The target is an Activator of Hsp90 ATPase homologue 1/2-like C-terminal domain-containing protein from Bacteroidota, and the sequence shown may be one domain of it. The binder is a minibinder of 76 residues.

Target sequence: MSSEIYVEAQMLIRASIEDVFEAFINPDLTVNFWFTKSTGRLEEGETITWEWEMYDARSEVKVLQIVPNSLIKTEWGDPSSRVDYEFKKMKEGTLVIIKSYGFSQTGEDLLKIINDNTGGFTTVLDGCKAYLEHGINLNLIKDKFPKK

Starting binder, the first working design: MSIREELEEIEKNIGSDNIFKIQRLAEKLKKKGKIDEELLEKVDWMVRVATNGMNSSNFIKKQGKEVVEELLEALE

Computed backbone of the complex, before any changes:
């Protein structure tokens, strides 16, 4: 009855599945709500680099699998962990589900990772919704952790 | 193992698997009056950025090294 502990965030985005999927594949779109730079589109079997310039942060992302308009599986970090994106067609738009798992941490540290990443991926989905539905960049990532 | 020794071990291999330990050690040092609130806030900021939908090895290594060095300096 045991299952792997997941970070899970989901959001209905009122746009076609093709548009929502493209927003996560094509960095020309993604930079409007998440990272600020990318070395390329997500392509199966490739490793790309994302940058969050406001934090001077970079991550290498390994693209493990792409099923068009349905699924993106990735791996990132050191030690690595998984981030999977699921896209489901709904009457009113597209349900995006982000799942993260495979964390090396245990106990209270795992709880902190789950808590923080759930908040982080929820922020990404909120930004995506604002961008795709309203054409607005809310600067959510930049404004989330202002340096004091 | 002393807080200094723990920080010195972390400094050898800073990563996502020990950033919370850095935070806990900083909290202990703050409670002992060894660091000020500003340094603790810097450590907290690093942890929150590192764990919120960005898994950046370079950020963790760069910021972690900086805060660990500052924590070690406070123990000199």
């Amino acid at each position: 009855m045991s299952s792997e502990i997941y970070v899970e965030a989901q959001m209905l985005i009122r746009a076609s599945i093709e548009d929502v999927f493209e927003a996560f594949i094509n960095p020309d779109l993604t930079v409007n709500f998440w990272f600020t730079k990318s070395t390329g589109r997500l392509e199966e079997g490739e490793t790309i680099t994302w940058e969050w310039e406001m934090y001077d942060a970079r991550s290498e992302v390994k693209v493990l699998q792409i099923v068009p308009n349905s699924l993106i599986k990735t791996e990132w970090g050191d030690p690595s962990s998984r981030v999977d994106y699921e896209f489901k067609k709904m009457k009113e738009g597209t349900l995006v589900i982000i799942k993260s798992y495979g964390f090396s941490q245990t106990g209270e540290d795992l709880l902190k990772i789950i808590n923080d990443n759930t908040g982080g991926f929820t922020t990404v989905l909120d930004g995506c919704k604002a961008y795709l539905e309203h054409g607005i960049n809310l600067n959510l990532i930049k404004d989330k952790f202002p340096k004091k | 193992m002393s807080i200094r020794e723990e920080l010195e071990e972390i400094e050898k291999n800073i990563g996502s698997d020990n950033i919370f330990k850095i935070q806990r050690l900083a909290e202990k040092l703050k409670k002992k009056g060894k660091i000020d609130e500003e340094l603790l806030e810097k450590v907290d900021w690093m942890v929150r950025v590192a764990t919120n939908g960005m898994n950046s090895s370079n950020f963790i290594k760069k910021q972690g090294k900086e805060v660990v060095e500052e924590l070690l300096e406070a123990l000199e």

The structures are predicted, and each change in binding is a computational model's judgement of those predicted interfaces, not a measurement; whether any of these designs binds in reality is unknown.

## Variant 1: positions 52 and 58

After asparagine 52 to tyrosine and asparagine 58 to arginine, predicted affinity for the target is reduced, and the working design stays as it was. Binder Asn52, on helix 3, hydrogen-bonds to target Lys144 and to the backbone of target Gly120. Tyr52 gives up both bonds for one to target Thr123, with broader packing around target Phe145. On helix 4, binder Asn58 hydrogen-bonds to the backbone of target Asp56 and Arg58. Arg58 instead forms a salt bridge with target Asp56, but lies close to target Arg58. That like-charge contact may contribute to the loss, though the two mutations are not separated.

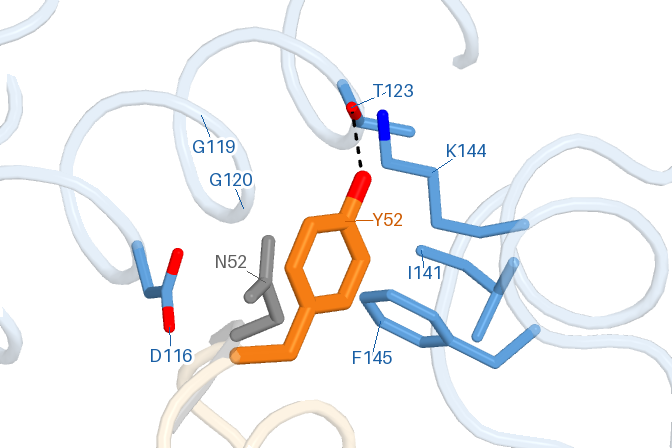
Close-up of asparagine 52 to tyrosine, with the old side chain in gray, the new one in orange and target residues, including Gly120, Thr123, Lys144 and Phe145, in blue. These views use one predicted model apiece and draw its polar contacts as dashes; the text goes by what most predictions agree on, which may be fewer bonds.

## Variant 2: positions 17 and 57

In the variant with aspartate 17 to threonine and serine 57 to arginine, recognition of the target is predicted to be intact, at about the same level. Neither mutation is carried forward. Binder residue 17, in a loop, makes only slight contact with the target before and after. Ser57, on helix 4, is also marginal, whereas Arg57 packs against target Asp78 and forms a salt bridge with it. Meanwhile, backbone hydrogen bonds from binder Ser16, Thr51 and Gly53 disappear, which may offset the new charge pair.

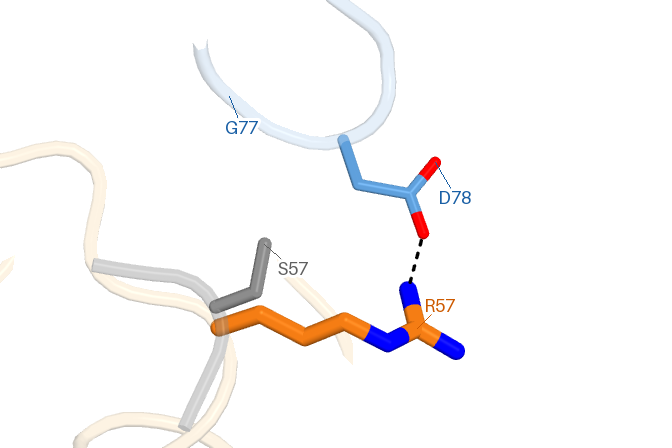
Close-up of serine 57 to arginine, with target Gly77 and Asp78.

## Variant 3: positions 23 and 53

With glutamine 23 to glutamate and glycine 53 to threonine, the binder likely ranks above the working design, and both mutations are carried forward. Binder Gln23, on helix 2, has little contact with target Lys112; Glu23 packs against that lysine and forms a salt bridge. On helix 3, Gly53 offers only backbone hydrogen bonds, to target Trp34 and Asn117. Thr53 exchanges them for one to target Ser59, while its side chain packs on target Trp52 and Ala57. Opposite charge at 23 and added packing at 53 are both plausible contributors, but their shares are unknown.

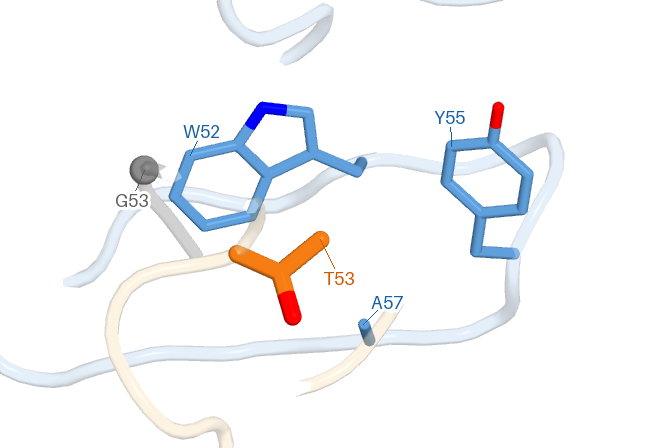
Close-up of glycine 53 to threonine, the old binder laid onto the new pose, with target Trp52, Tyr55 and Ala57.

## Variant 4: positions 20, 23, 41 and 54

In silico, the variant with phenylalanine 20 to tryptophan, glutamate 23 to methionine, glutamate 41 to valine and methionine 54 to leucine declines in affinity relative to the working design, which is kept. Trp20, on helix 2, retains the packing of Phe20 on target Asp109, Lys112 and Ile113, and adds Asp116. Met23 loses the salt bridge to target Lys112. Val41, on helix 3, touches target Lys148 as lightly as Glu41 does. In the loop, Leu54 keeps contact with target Trp50, Trp52 and Trp76 but loses Trp34 and Phe121. The lost charge pair and reduced packing may both matter; the group cannot say which dominates.

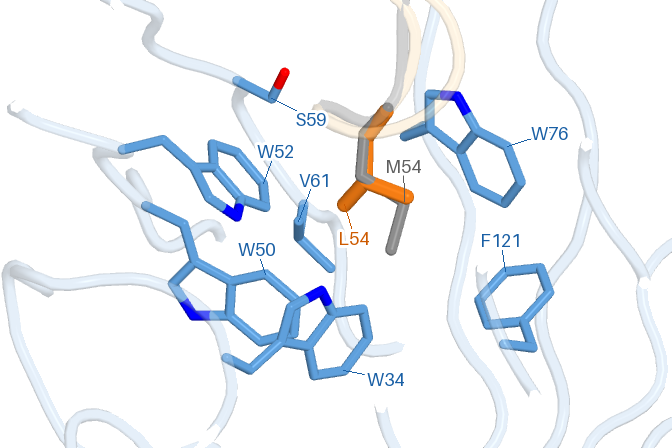
Close-up of methionine 54 to leucine, with target Trp34, Trp50, Trp52, Trp76 and Phe121 among the residues drawn.

## Variant 5: positions 24 and 56

When arginine 24 to isoleucine and serine 56 to aspartate go into the binder, predicted affinity for the target falls sharply. The working design remains unchanged. Arg24, on helix 2, forms a salt bridge with target Asp109; Ile24 only grazes target Glu108 and Lys112. Ser56, in the loop before helix 4, packs on target Ala57 and hydrogen-bonds to the backbone of target Arg58, and Asp56 has no steady contact to replace this. Binder Thr53 also loses its backbone bond to target Ser59. Disruption of this loop region is a likely contributor, although the mutations arrive together.

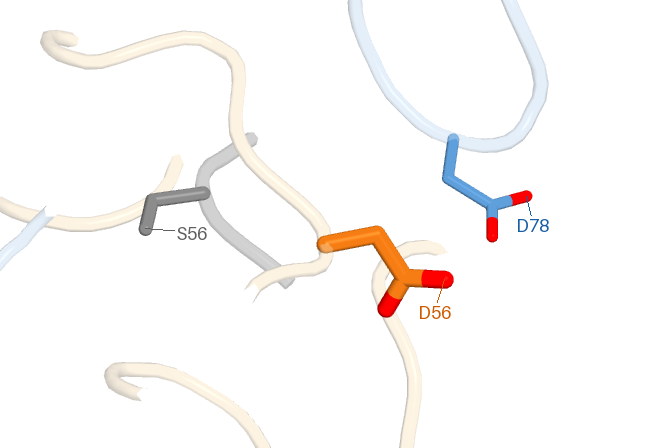
Close-up of serine 56 to aspartate, the old binder laid onto the new pose, with target Asp78.

## Variant 6: positions 53 and 62

After threonine 53 to serine and lysine 62 to arginine, the binder is expected to show approximate parity in affinity with the working design, and neither mutation is kept. Ser53 trades the packing of Thr53 on target Trp52 and Ala57 for contacts with target Trp34, Gly120 and Phe121, including a side-chain hydrogen bond to the backbone of Gly120. On helix 4, Lys62 makes slight contact with target Asp56; Arg62 forms a salt bridge with it and hydrogen-bonds to the backbone of target Tyr55 and Asp56. Binder Arg48 and Met54 lose contacts elsewhere, which may cancel these gains.

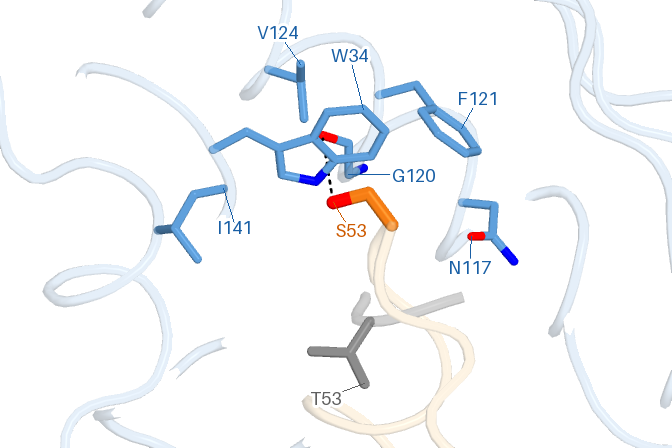
Close-up of threonine 53 to serine, the old binder laid onto the new pose, with target Trp34, Asn117, Gly120 and Phe121 among the residues drawn.

## Variant 7: positions 54 and 57

After methionine 54 to glycine and serine 57 to lysine, predicted affinity for the target is improved. Both mutations join the working design. Met54 packs against target Trp34, Trp50, Trp52, Trp76 and Phe121, and its backbone bonds to target Ser59; Gly54 leaves only slight contacts. Lys57 gains a salt bridge with target Asp78, where Ser57 has little contact. The contacts do not readily explain the improvement: much packing is lost, and arginine at 57 formed the same kind of charge pair without a predicted gain.

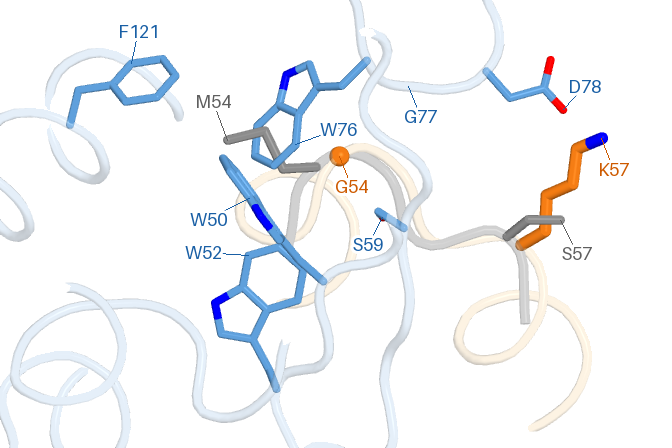
Close-up of methionine 54 to glycine and serine 57 to lysine, with target Trp50, Trp52, Trp76, Asp78 and Phe121 among the residues drawn.

## Variant 8: positions 48 and 52

In the variant with arginine 48 to tyrosine and asparagine 52 to aspartate, predicted recognition of the target is intact, at about the same level, and the working design does not change. Both positions lie on helix 3. Arg48 forms a salt bridge with target Asp116 and packs on Phe145; Tyr48 gives up the charge pair and packs on target Lys144 and Phe145. Asn52 now packs only on target Phe145, and Asp52 has just slight contacts. Binder Ser16 gains a hydrogen bond to target Asp78 while Lys57 loses its salt bridge there, so gains and losses may roughly balance.

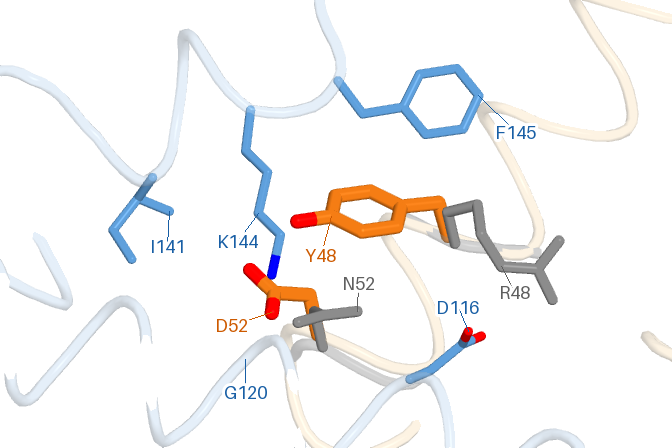
Close-up of asparagine 52 to aspartate and arginine 48 to tyrosine, with target Asp116, Gly120, Ile141, Lys144 and Phe145.

## Variant 9: positions 51, 52, 62 and 63

With threonine 51 to isoleucine, asparagine 52 to phenylalanine, lysine 62 to arginine and glutamine 63 to glutamate, the binder likely ranks above the working design. All four mutations are carried forward. On helix 3, Ile51 keeps the packing of Thr51 on target Ile113 and Asp116 but loses a hydrogen bond to Asp116. Phe52 spreads from target Phe145 to Trp34, Trp52, Gly120, Ile141 and Lys144. On helix 4, Arg62 forms a salt bridge with target Asp56, and Glu63 forms one with target Lys147. The broad aromatic packing of Phe52 is a plausible contributor, but the group does not isolate it.

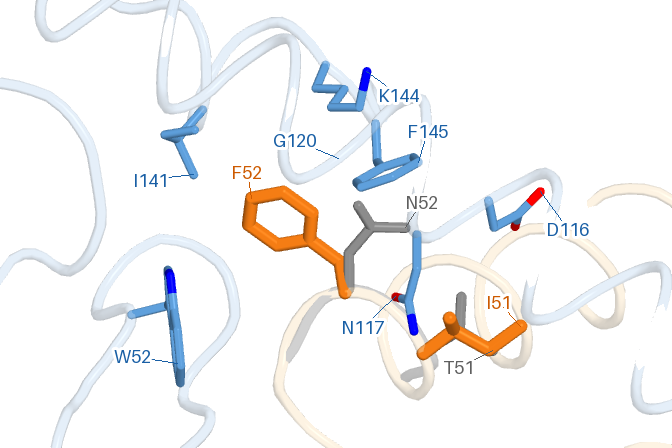
Close-up of asparagine 52 to phenylalanine and threonine 51 to isoleucine, with target Trp52, Asp116, Ile141, Lys144 and Phe145 among the residues drawn.

## Variant 10: positions 23 and 57

In silico, the variant with glutamate 23 to aspartate and lysine 57 to leucine is about on par with the working design, which is retained. The shorter Asp23 barely reaches target Lys112 and loses the salt bridge. Leu57 cannot form the charge pair that Lys57 makes with target Asp78, and only grazes target Arg58. Neither salt bridge therefore appears essential in this context.

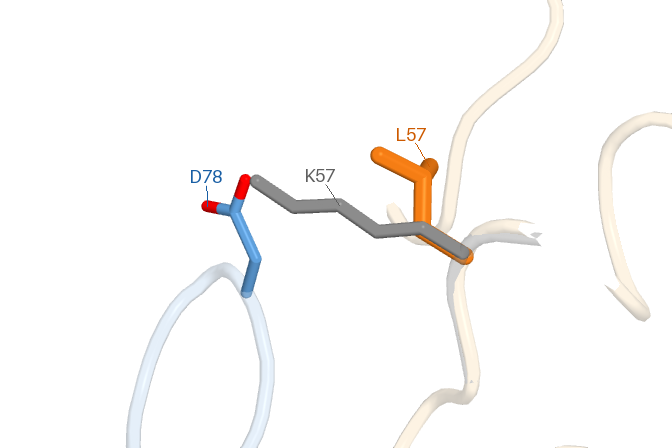
Close-up of lysine 57 to leucine, with target Asp78.

## Variant 11: positions 41, 52, 54 and 56

When glutamate 41 to alanine, phenylalanine 52 to valine, glycine 54 to leucine and serine 56 to glutamine go into the binder, predicted affinity for the target falls by a large margin. None is kept. Ala41 still packs on target Lys148. Val52 retains target Phe145 and gains Asp116, but loses Trp34, Trp52, Gly120, Ile141 and Lys144. Leu54 packs on target Trp76, and Gln56 adds contacts with target Trp52 and Ser59. Binder Thr53 loses its packing on target Ala57 and its backbone bond to Ser59. The smaller, non-aromatic side chain at 52 may account for part of the loss.

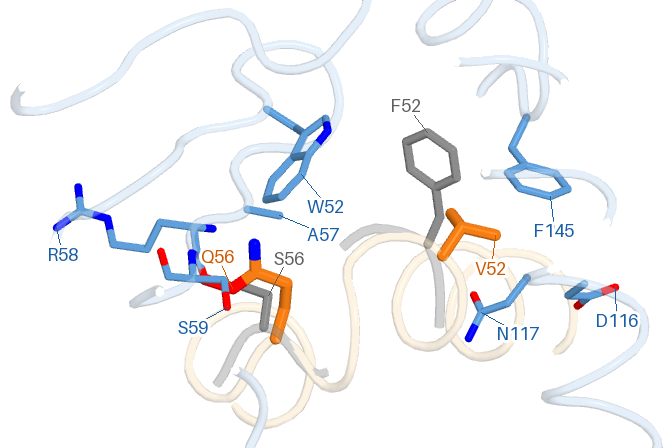
Close-up of phenylalanine 52 to valine and serine 56 to glutamine, with target Trp52, Ala57, Arg58, Ser59 and Phe145 among the residues drawn.

## Variant 12: positions 20 and 53

After phenylalanine 20 to leucine and threonine 53 to glutamine, the binder is expected to show a large loss in affinity relative to the working design, which stays in place. Leu20 still packs on target Asp109 and Lys112 but no longer on Ile113. Gln53 keeps the contacts of Thr53 and adds target Tyr55. Elsewhere, binder Phe52 loses its packing on target Trp34 and Trp52. Reduced nonpolar and aromatic packing is a reasonable explanation, though either mutation could be responsible.

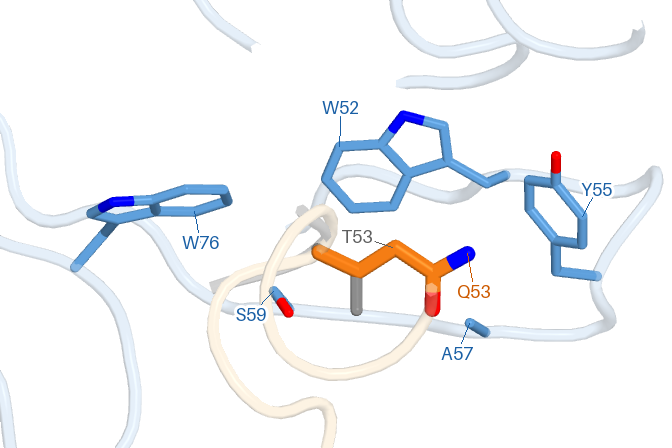
Close-up of threonine 53 to glutamine, with target Trp52, Tyr55, Ala57, Ser59 and Trp76.

## Variant 13: positions 24 and 41

After arginine 24 to leucine and glutamate 41 to aspartate, predicted affinity for the target is essentially unchanged, and the working design stands. Leu24 loses the salt bridge to target Asp109 and has no steady contact in its place. Asp41 still packs on target Lys148. New hydrogen bonds from binder Ser16 and Asn55 to target Asp78 may compensate. The Arg24 charge pair looks dispensable here.

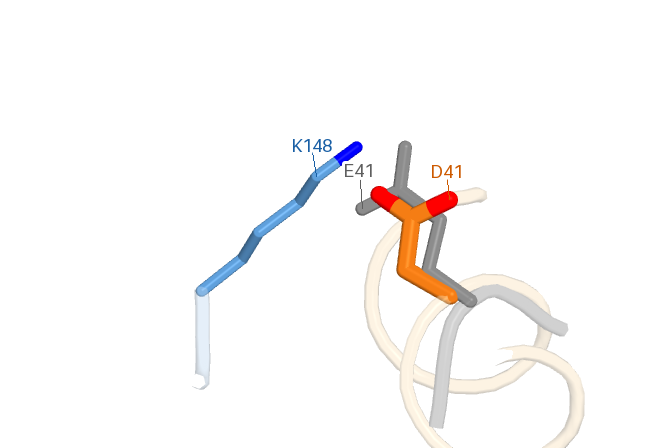
Close-up of glutamate 41 to aspartate, with target Lys148.

## Variant 14: positions 16, 23, 41 and 58

In the variant with serine 16 to threonine, glutamate 23 to phenylalanine, glutamate 41 to threonine and asparagine 58 to phenylalanine, predicted recognition of the target is poorer. The working design is kept. Thr16, in a loop, preserves the side-chain hydrogen bond to the backbone of target Asp78 and adds packing there. Phe23 loses the salt bridge to target Lys112, while Thr41 still packs on Lys148. Phe58 loses both hydrogen bonds that Asn58 makes to the backbone of target Asp56 and Arg58. Its nonpolar side chain cannot replace them, a possible but unisolated cause.

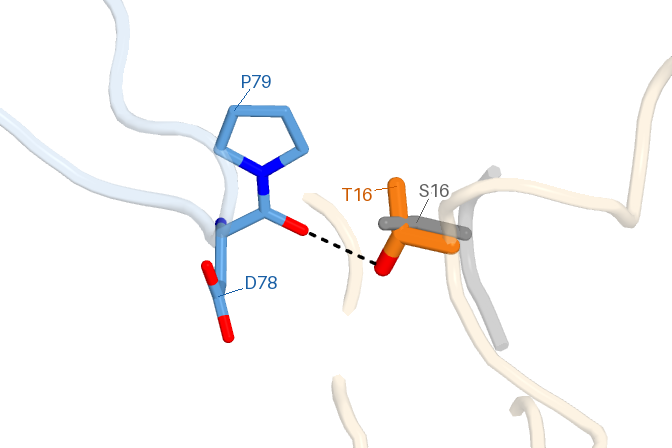
Close-up of serine 16 to threonine, with target Asp78 and Pro79.

## Variant 15: positions 4 and 36

With arginine 4 to lysine and aspartate 36 to serine, the binder likely ranks alongside the working design, and neither mutation is adopted. Position 4 lies on helix 1 and position 36 in a loop; neither has steady contact with the target before or after. Their distance from the interface is the simplest explanation for the similar prediction.

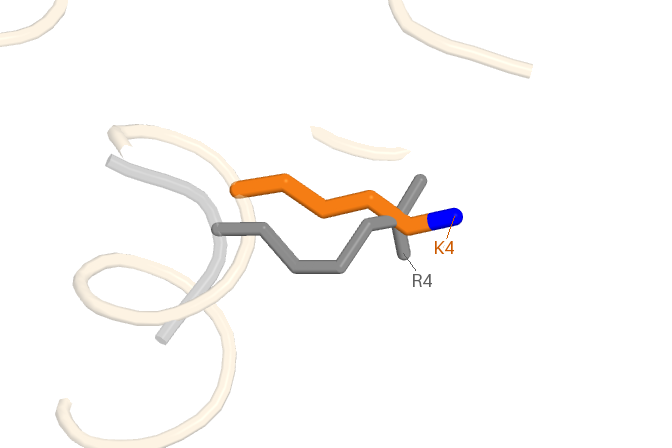
Close-up of arginine 4 to lysine, with no target residue close enough to be drawn.

## Variant 16: positions 21, 55, 56 and 60

In silico, the variant with lysine 21 to arginine, asparagine 55 to arginine, serine 56 to alanine and isoleucine 60 to valine is about on par with the working design, which does not change. Positions 21 and 60 have no steady target contact. In the loop, Arg55 gains a hydrogen bond to the backbone of target Pro79. Ala56 loses the bond from Ser56 to the backbone of target Arg58 but keeps packing on target Ala57. Preserved packing and the new bond may together offset the missing one.

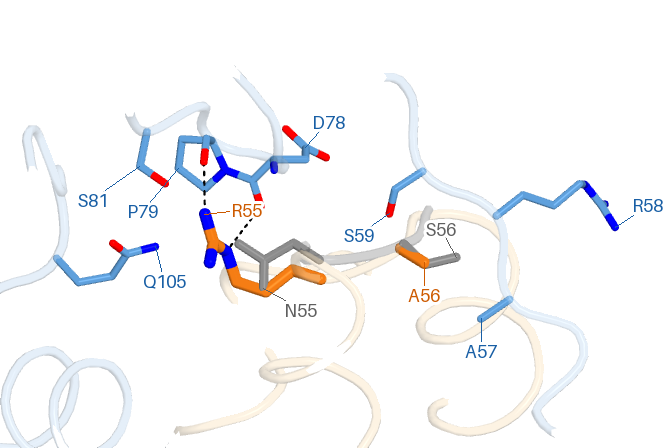
Close-up of asparagine 55 to arginine and serine 56 to alanine, with target Ala57, Arg58, Asp78 and Pro79 among the residues drawn.

## Variant 17: positions 41 and 51

When glutamate 41 to methionine and isoleucine 51 to arginine go into the binder, predicted affinity for the target holds at about the same level. Neither is carried forward. Met41 still packs on target Lys148. Arg51 keeps the packing of Ile51 on target Ile113 and Asp116, adding a salt bridge with Asp116 and a hydrogen bond to Asn117. Binder Asp44 and Lys57 lose their salt bridges with target Lys112 and Asp78, which may offset those additions.

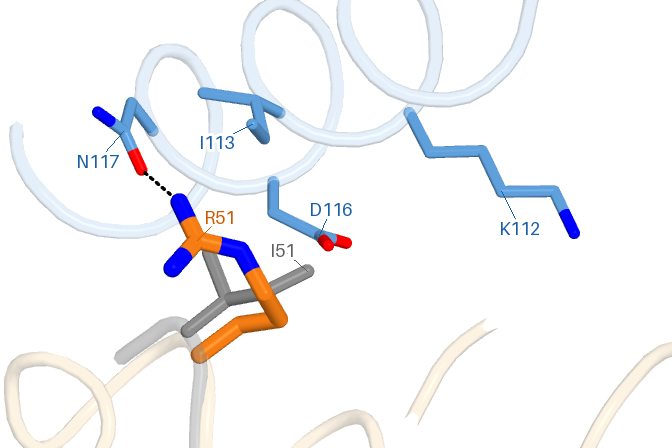
Close-up of isoleucine 51 to arginine, with target Lys112, Ile113, Asp116 and Asn117.

## Variant 18: positions 52, 56, 59 and 62

After phenylalanine 52 to glutamate, serine 56 to asparagine, phenylalanine 59 to tryptophan and arginine 62 to tyrosine, the binder is expected to show a large loss in affinity relative to the working design, which remains in force. Glu52 forms a salt bridge with target Lys144 but keeps only the Phe145 part of the earlier packing. Asn56 loses target Ala57. On helix 4, Trp59 loses its packing on target Tyr55, and Tyr62 loses all steady contact, including the salt bridge with target Asp56. One new charge pair probably does not repay so much lost contact, but no single mutation can be blamed.

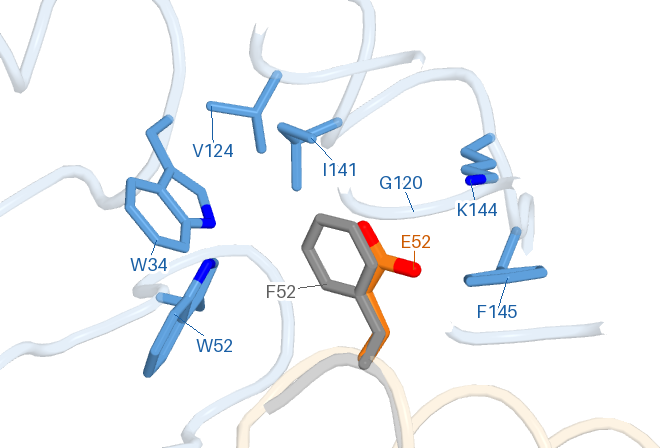
Close-up of phenylalanine 52 to glutamate, with target Trp34, Trp52, Ile141, Lys144 and Phe145 among the residues drawn.

## Variant 19: positions 16 and 41

After serine 16 to asparagine and glutamate 41 to aspartate, predicted affinity for the target is about unchanged, and the working design is retained. Asn16 preserves the side-chain hydrogen bond to the backbone of target Asp78, and Asp41 preserves the packing on target Lys148. Similar polar contacts are a sufficient explanation.

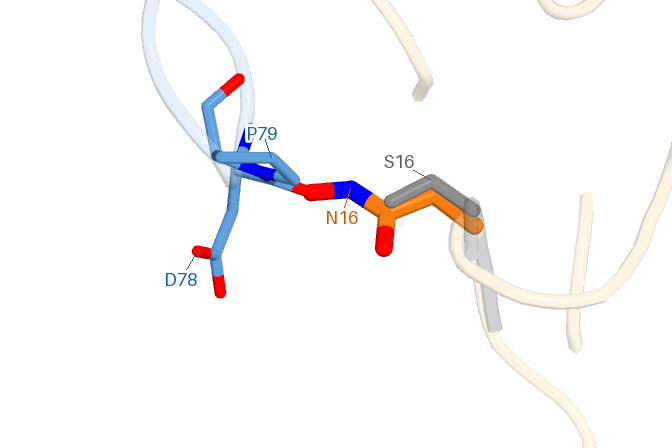
Close-up of serine 16 to asparagine, with target Asp78 and Pro79.

## The overall best and what the target wants

The overall best is the working design established by the ninth variant. It carries the mutations at 23, 51, 52, 53, 54, 57, 62 and 63, and is predicted to rank far above the starting binder.

Final binder sequence: MSIREELEEIEKNIGSDNIFKIERLAEKLKKKGKIDEELLEKVDWMVRVAIFTGNSKNFIKREGKEVVEELLEALE

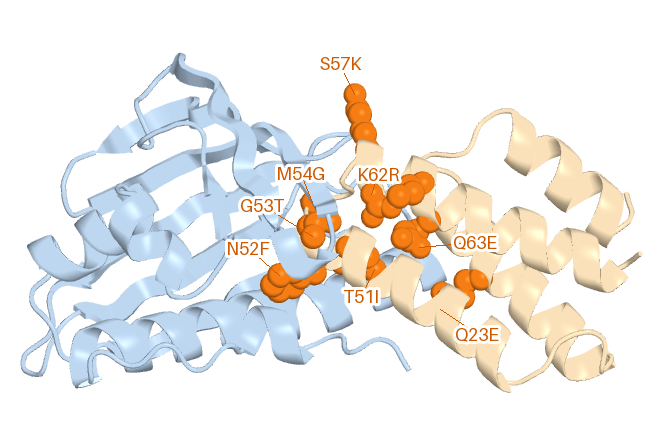
The whole final complex, with the target in pale blue, the binder in pale orange and the side chains that differ from the start as orange spheres.

The predictions favor a broad nonpolar surface on helices 2 and 3, edged with polar and charged contacts. Position 52 suits phenylalanine, which reaches target Trp34, Trp52, Ile141 and Phe145; valine and glutamate there appear only in groups with large losses. Phenylalanine also looks suitable at 20, since tryptophan and leucine both occur in poorer variants. Trp45 and Val49 pack on target Tyr55 and Phe145, but neither is tested by mutation.

Around the loop and helix 4, position 56 favors a small side chain that packs on target Ala57: serine and alanine hold up, while aspartate, asparagine and glutamine accompany large losses. Asparagine at 58 supplies side-chain hydrogen bonds to the target backbone, and both replacements occur in poorer variants. Threonine or serine is acceptable at 53. Glycine at 54 belongs to an improved pair, though its contacts do not explain why. Arginine at 62 pairs well with target Asp56, but its separate contribution is unresolved.

Charge should complement the target: acidic residues near Lys112 and Lys147, basic ones near Asp56, Asp78 and Asp109. Yet individual salt bridges at 23, 24 and 57 can be lost at little predicted cost. Positions 16, 41 and 51 tolerate several side chains. The main things to avoid are shrinking or charging the aromatic contact at 52, disturbing the small loop residue at 56, and assuming that a new salt bridge will repay lost packing. Because most mutations are tested in groups, these remain preferences, not proven rules.